Student: The target is a TetR-like C-terminal domain-containing protein from Burkholderiaceae.

Target sequence: MSHTAAQHHFGDMSGVLSELAASGHRRLASALSSAMQNVKATQAGRQAVAHAYVRFAVDNPDLFRLMSRNELLDATRPALLEARRINARALARLHGVDDASARDSDQYGGPDIKQAIGMTSAWAYVHGLASLLIDGRLNALATATEGVRDAEDLVTAAIEQVRLVQSAPPERTKRG

Starting minibinder: MDELEKLKKATKDDPELKKIVDSLIRIKERFSRGKNDKEFLDKDDEEDYKLVLKILKEIPKNKK

Predicted structure:
Amino acid sequence: MSHTAAQHHFGDMSGVLSELAASGHRRLASALSSAMQNVKATQAGRQAVAHAYVRFAVDNPDLFRLMSRNELLDATRPALLEARRINARALARLHGVDDASARDSDQYGGPDIKQAIGMTSAWAYVHGLASLLIDGRLNALATATEGVRDAEDLVTAAIEQVRLVQSAPPERTKRG
Amino acid sequence: MDELEKLKKATKDDPELKKIVDSLIRIKERFSRGKNDKEFLDKDDEEDYKLVLKILKEIPKNKK
Repeated sequence: MSHTAAQHHFGDMSGVLSELAASGHRRLASALSSAMQNVKATQAGRQAVAHAYVRFAVDNPDLFRLMSRNELLDATRPALLEARRINARALARLHGVDDASARDSDQYGGPDIKQAIGMTSAWAYVHGLASLLIDGRLNALATATEGVRDAEDLVTAAIEQVRLVQSAPPERTKRG
Repeated sequence: MDELEKLKKATKDDPELKKIVDSLIRIKERFSRGKNDKEFLDKDDEEDYKLVLKILKEIPKNKK
């Protein structure tokens, strides 16, 4: 009859899945932080973080998928909420938001709209690359592409091209 | 069952994973003894259990 009510109590499968997802978020955040070691919020730093994100997904495909399966997770669990917040801060470095700016916004409920759009765009790009890769959806394109050994090589090349698209707006070049 | 014992030994030095494995063991034992096998044995619970086992086996142990 009603199986969802029984599965949302402490110690059910939803709780176990949620704790495992929280561990996944912490592991991802650690990998992203390590990739930013001694790099600034530059295109090289953003590329390093993007590579670490994709590497995590390749090494942990089922854990990576679980972290996005909200229908299996209890989003009210404090451990999952905390782990997601830690991961979101690590991902903000992909957009170049420093800790001081992010902290000021977080104290009153989050970033402003411009920051949110940038964070969303960076996350969508790297998440999409990782997801397409581990699901095998890039295999045919990689095979059809001259000079690329496999889909992972294609994703690596795509990450390097992101810097060309994300160049800062030219406020200081044309109006002088 | 033997898989859970192996996982318990493999994860004993990882506090996060140990807690997850211990919780999984308690869930399995509760439904086996309480005659609530229907709820634990439905397809969704069995799929979730298998997923947890698969993920726990995939997590690198050398990066503890």

Tutor: All structures here, and the effects of all swaps, are computed predictions rather than measurements.

Student: The first mutant swaps binder Ser23 to Met and Leu41 to Trp. Does it hold the target as well as before?

Tutor: Ser23, in helix 2, only grazes target Val16, and loop residue Leu41 has no steady contact. The mutant is predicted to hold better and becomes the current lead. Met23 lies against target Val16 and Glu19, and Trp41 against target Met13, probably burying more nonpolar surface. Binder Lys19 also pairs with target Glu19, and binder Asp44 meets target His8.

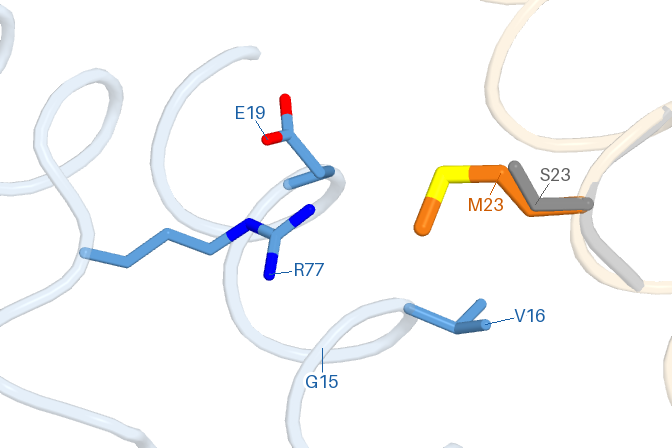
Ser23 to Met near target Val16 and Glu19, with the old side chain gray, the new orange and target residues blue. Each close-up shows one of several predicted models, with close polar atoms joined by dashes; the text goes by what most predictions agree on, which may be fewer bonds.

Student: After Leu17 to Asp, Asp45 to Asn and Ile55 to Phe, how well does the current lead bind?

Tutor: Binder Leu17 skims target Ser23 and Arg27, Asp45 skims target Met13, and Ile55, in helix 3, nestles among target Leu20, Asp62, Leu63 and Leu66. Predicted binding is far worse. No reliable pose emerges, so crowding by the phenyl ring is only a guess. Swaps carry forward only when a mutant beats the current lead.

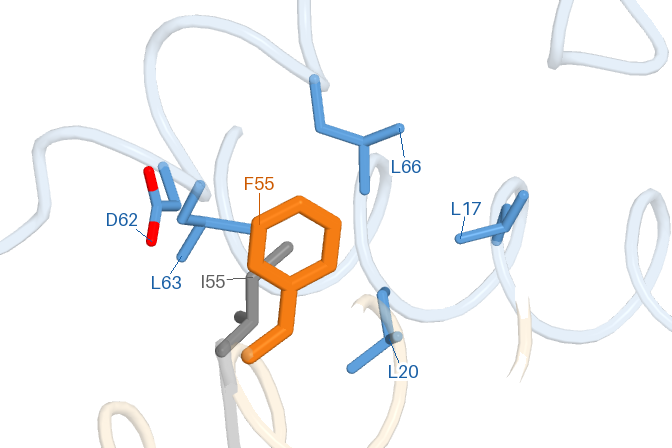
Ile55 to Phe, with target Leu20, Leu63 and Leu66.

Student: Were the binder to carry Glu16 to Ser, Met23 to Trp and Asp48 to Tyr, how would it fare?

Tutor: Glu16 bonds with target Ser23 and Arg26, Met23 covers target Val16 and Glu19, and Asp48 meets target Met13 and Leu17. It is expected to fare worse. Ser16 hardly reaches the target, Trp23 shifts to target Gly15 and Val16, and Tyr48 to target Leu17 and Leu72. The rings may unsettle the fit, since binder Lys19, Ile27 and Asp44 also lose contacts.

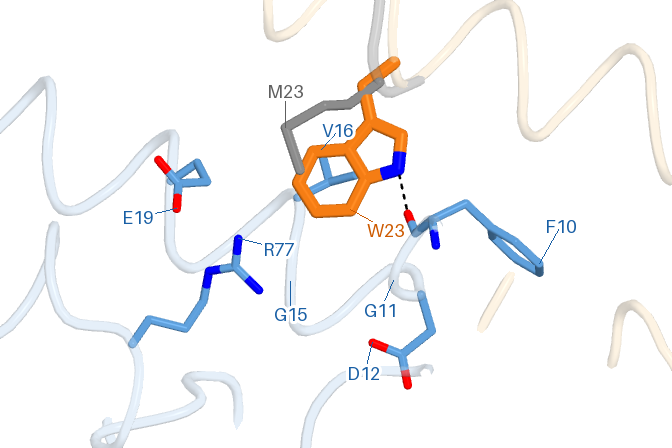
Met23 to Trp, with target Gly15, Val16 and Glu19.

Student: How do Glu16 to Leu and Glu58 to Pro change binding?

Tutor: Glu16 bonds with target Ser23 and Arg26, while Glu58 rests on target Asn60, Pro61 and Asp62. Predicted binding erodes sharply, leaving no trustworthy pose. Proline lacks a backbone amide hydrogen and may distort helix 3.

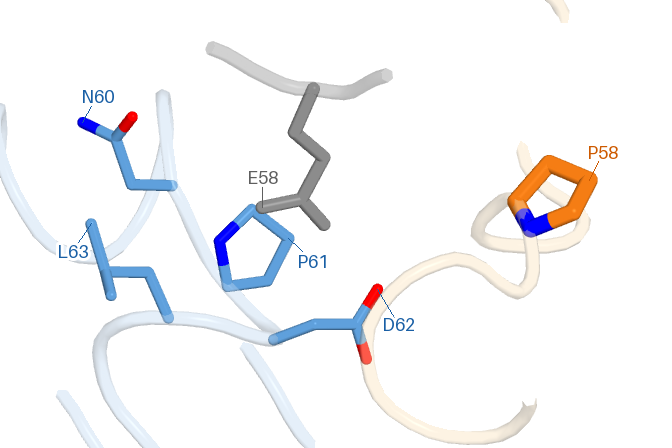
Glu58 to Pro, overlaid on the earlier pose beside target Asn60, Pro61 and Asp62.

Student: Where does the mutant with Glu39 to Ala, Asp44 to Met and Lys54 to Val stand?

Tutor: Loop residue Glu39 has no steady partner, Asp44 touches target His8, and Lys54 forms a salt bridge with target Asp62. The mutant is predicted to stand behind the current lead. Val54 keeps its contact but not the charge pairing, Met44 loses hold, and binder Trp41 leaves target Met13. These losses probably outweigh binder Asp45 reaching target His9.

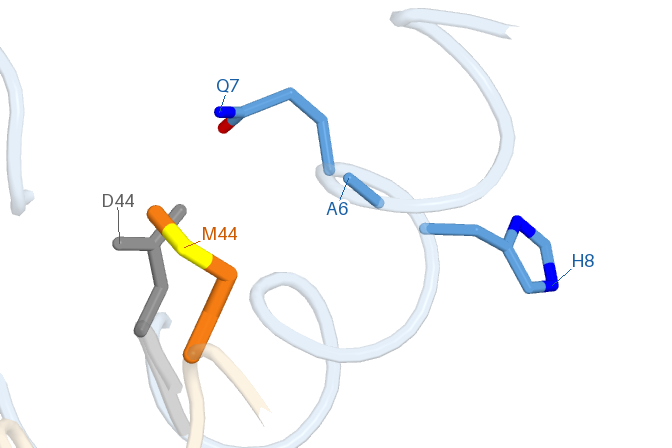
Asp44 to Met, with target Gln7 and His8.

Student: Do Leu24 to Trp, Arg30 to Tyr and Asp44 to Ser leave the target bound more firmly?

Tutor: The old residues engage target Met13, Asp12 and His8, respectively. The modelled grip is less firm. Trp24 moves to target Val16, Tyr30 trades a salt bridge for target Ala6 and Phe10, and Ser44 has no steady partner. The new contacts apparently fail to repay the losses.

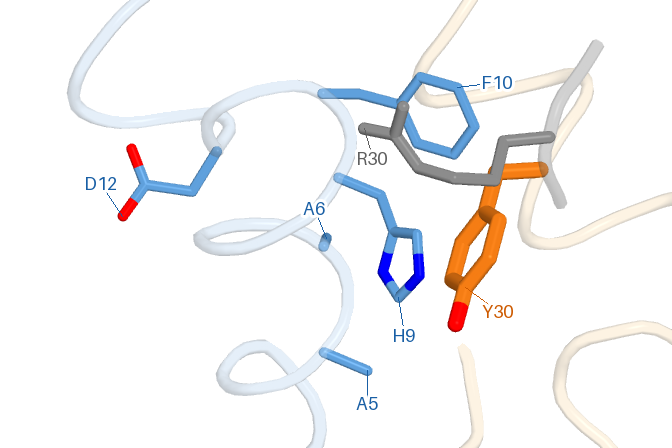
Arg30 to Tyr, with target Ala6, Phe10 and Asp12.

Student: With Val52 to Ala, Ile55 to Val and Pro60 to Val, does the binder hold on as well?

Tutor: All lie in helix 3. Val52 touches target Val16, Leu17 and Leu20, Ile55 sits in the target's leucine patch, and Pro60 has no steady contact. The mutant is predicted to hold even better, making it the current lead. Ala52 touches only lightly, Val55 keeps the same partners, and Val60 stays clear. Binder Leu24 gains target Val16, and binder Leu56 gains target Leu20. Smaller side chains may let the helices settle closer, and removing proline may steady helix 3.

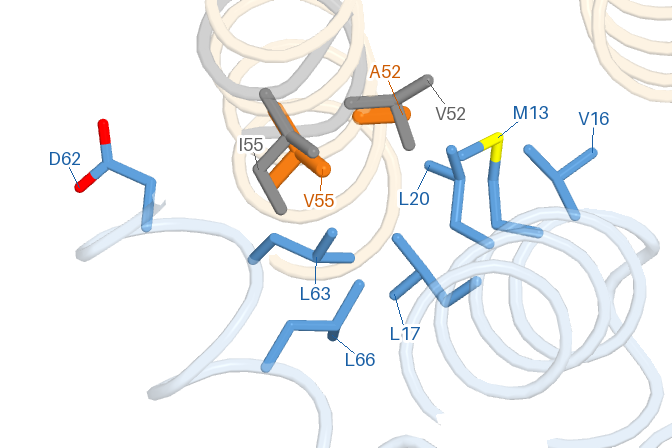
Ile55 to Val and Val52 to Ala, with target Val16, Leu20 and Leu63.

Student: After Asp42 to Ser and Glu58 to Thr, how well does it bind?

Tutor: Loop residue Asp42 has no regular partner, while Glu58 hydrogen-bonds to the backbone of target Asp62 and Leu63. Predicted binding is about the same. Thr58 merely brushes target Asp59 and Asn60, and binder Val55 loses target Leu66. Less repulsion from target Asp62 may offset the losses.

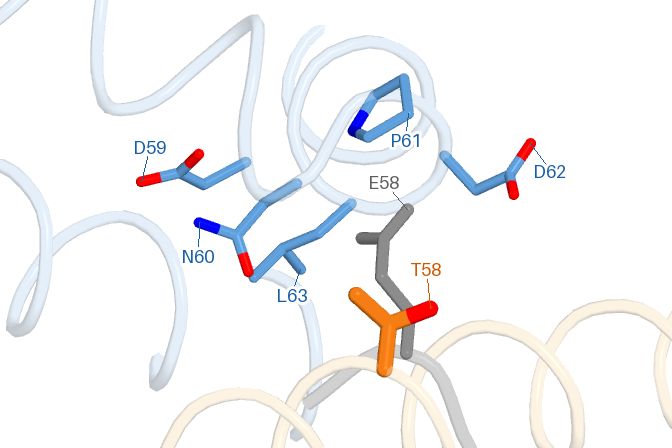
Glu58 to Thr, with target Asp59, Asn60 and Asp62.

Student: How would the binder fare with Ile27 to Val and Arg30 to Ser?

Tutor: Ile27 rests on target Asp12 and Met13, and Arg30 pairs with that aspartate. The mutant is expected to be on par with the current lead. Val27 keeps both contacts, while Ser30 gives up the salt bridge, which therefore seems dispensable.

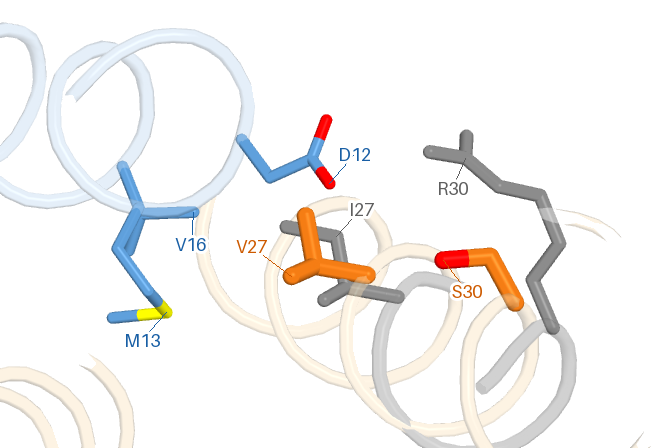
Ile27 to Val and Arg30 to Ser, with target Asp12 and Met13.

Student: What do Phe40 to Met and Asp48 to Ala do to binding?

Tutor: Loop residue Phe40 has no steady contact, and Asp48 lies against target Met13 and Leu17. Computed binding stays about level. Met40 grazes target His8 and Ala48 retains target Met13, suggesting this nonpolar spot needs no carboxylate.

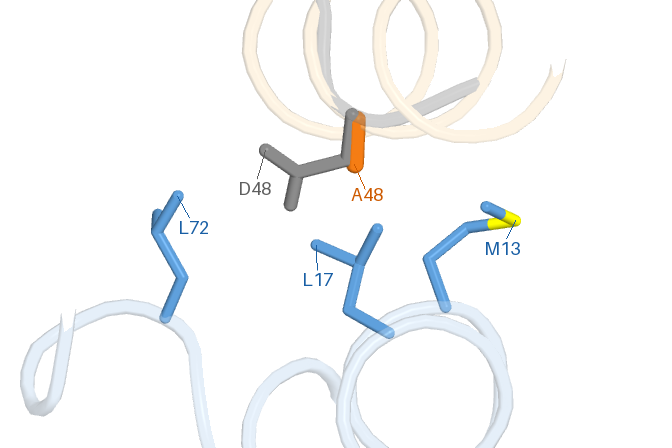
Asp48 to Ala, with target Met13 and Leu17.

Student: Where does a mutant with Ile27 to Leu and Val55 to Phe stand?

Tutor: Ile27 touches target Asp12 and Met13, and Val55 touches target Leu20, Asp62, Leu63 and Leu66. The mutant is predicted to fall far behind. Leu27 keeps its partners, but Phe55 exchanges target Leu63 for Leu17, and binder Glu16 loses a salt bridge to target Arg27. Both Phe55 mutants fare badly, so the ring is probably too large, though neither isolates it.

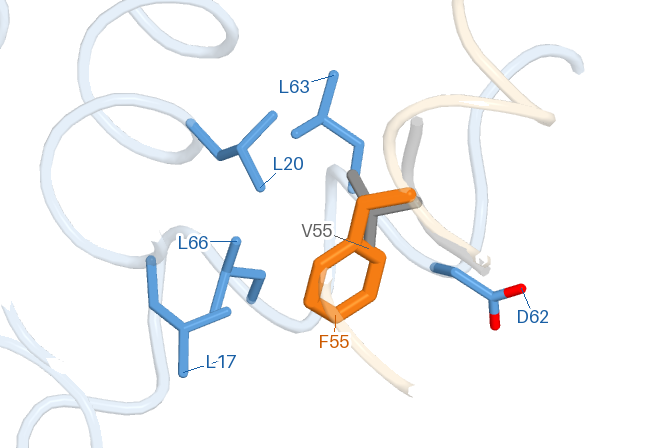
Val55 to Phe, with target Leu17, Leu20 and Leu63.

Student: Do Val55 to Ile and Glu58 to Gln give a firmer hold?

Tutor: Val55 occupies the target's leucine patch, and Glu58 bonds to the neighbouring target backbone. The predicted hold is about as firm. Ile55 keeps the same partners, Gln58 just skims target Asp59, and binder Glu16 loses target Arg27. Either branched residue seems to fit at 55.

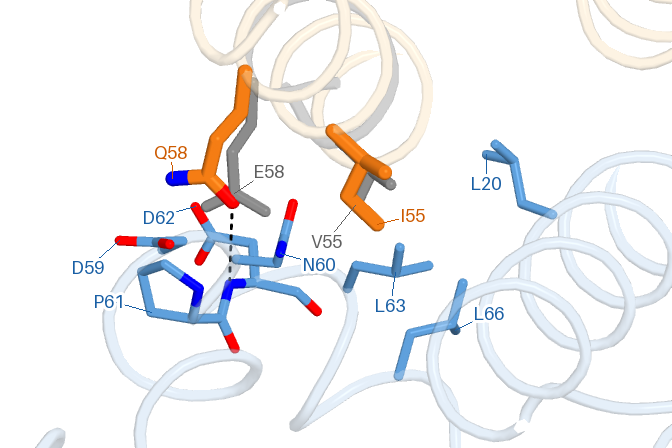
Val55 to Ile and Glu58 to Gln, with target Leu20, Asp59 and Asp62.

Student: With Glu16 to Ala and Leu56 to Ile, does it still hold as well?

Tutor: Glu16 bonds with target Ser23, Arg26 and Arg27, and Leu56 leans on target Leu20. The mutant is predicted to hold about as well. Ile56 preserves that packing, Ala16 loses its contacts, and binder Lys63 approaches the like-charged target Arg27. Perhaps water competes for those polar bonds, leaving them worth little.

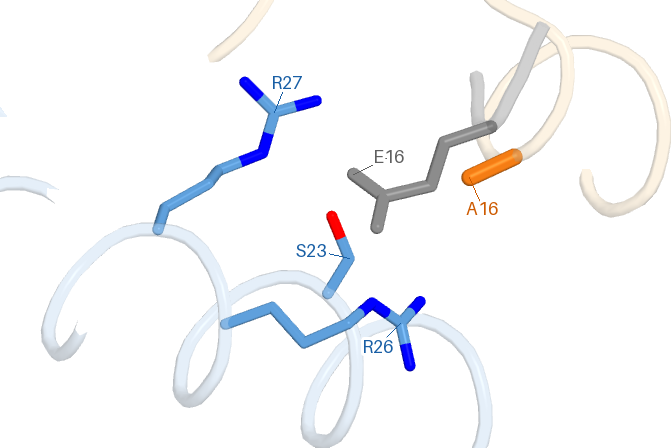
Glu16 to Ala, with target Ser23, Arg26 and Arg27.

Student: How well does it bind after Asp45 to Glu, Leu56 to Asn and Glu58 to Ile?

Tutor: Asp45 grazes target Met13, Leu56 covers target Leu20, and Glu58 bonds to the target backbone. Predicted binding is far weaker, with no dependable pose. Polar asparagine may suit target Leu20 poorly, but no contacts confirm that.

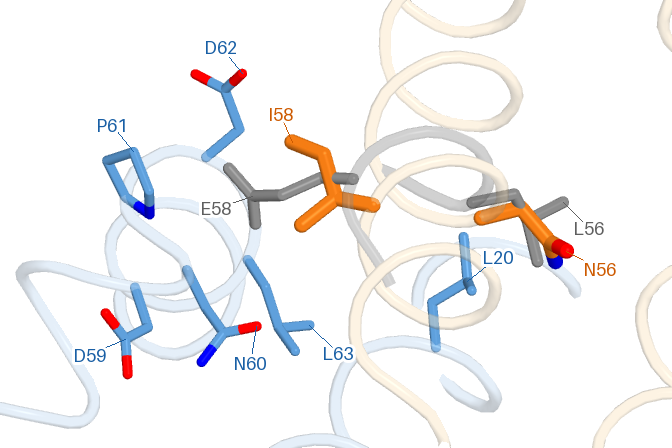
Glu58 to Ile and Leu56 to Asn, with target Leu20 and Asp62.

Student: Were it to carry Ile20 to Met, Leu51 to Lys and Ile59 to Thr, how would it fare?

Tutor: Binder Ile20 meets target Glu19 and Leu20, Leu51 brushes target Leu66 and Leu72, and Ile59 covers target Leu63. It is expected to fare far worse. Met20 keeps its partners, but Lys51 lies on target Leu72 near the target's positive Arg69, and Thr59 hardly reaches target Leu63. Binder Trp41 and Val55 also lose contacts. Repulsion and poorer nonpolar packing are plausible causes.

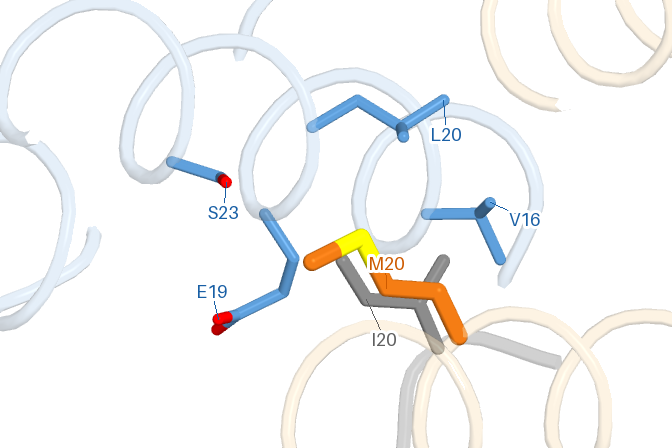
Ile20 to Met, with target Glu19 and Leu20.

Student: How do Ala52 to Tyr and Glu58 to Phe change binding?

Tutor: Ala52 lightly touches target Met13, Val16, Leu17 and Leu20, and Glu58 rests on target Asn60, Pro61 and Asp62. The swaps erode predicted binding severely, and no credible pose remains. Tyrosine may not fit where alanine sits, though Phe58 could contribute.

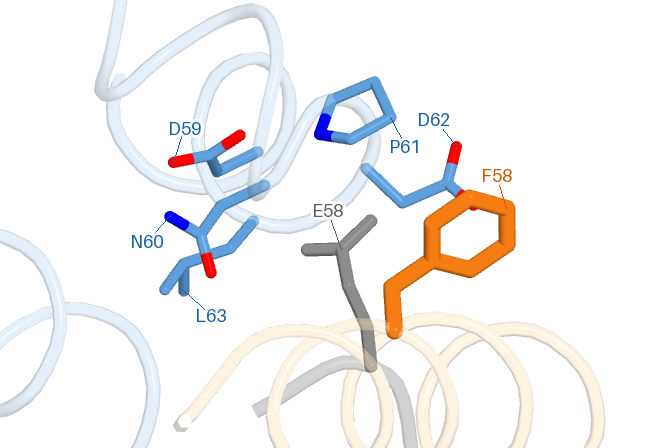
Glu58 to Phe, with target Asn60, Pro61 and Asp62.

Student: Which design comes out best overall?

Tutor: The predictions favor the one carrying Ser23 to Met, Leu41 to Trp, Val52 to Ala, Ile55 to Val and Pro60 to Val.

Final sequence: MDELEKLKKATKDDPELKKIVDMLIRIKERFSRGKNDKEFWDKDDEEDYKLALKVLKEIVKNKK

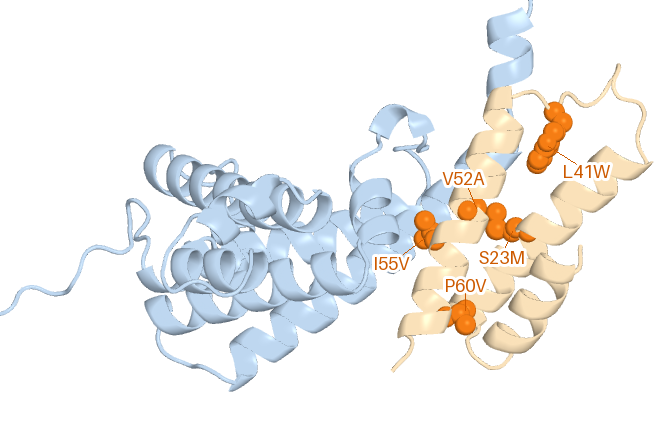
The final complex, with the target pale blue, the binder pale orange and changed side chains as orange spheres.

Student: What does this target want from a binder?

Tutor: The predictions favor nonpolar side chains at binder positions 20, 23, 24, 27 and 41, covering target Met13, Val16 and Leu20, and at 55, 56 and 59, against the target's leucines. They favor a small residue at 52 and valine or isoleucine at 55. The salt bridges from binder Glu16 and Arg30 look optional, while that from Lys54 may matter. Because swaps come in groups, the warnings are inferences: avoid aromatic rings at 52 and 55, proline at 58, lysine at 51, and polar residues at 56 and 59.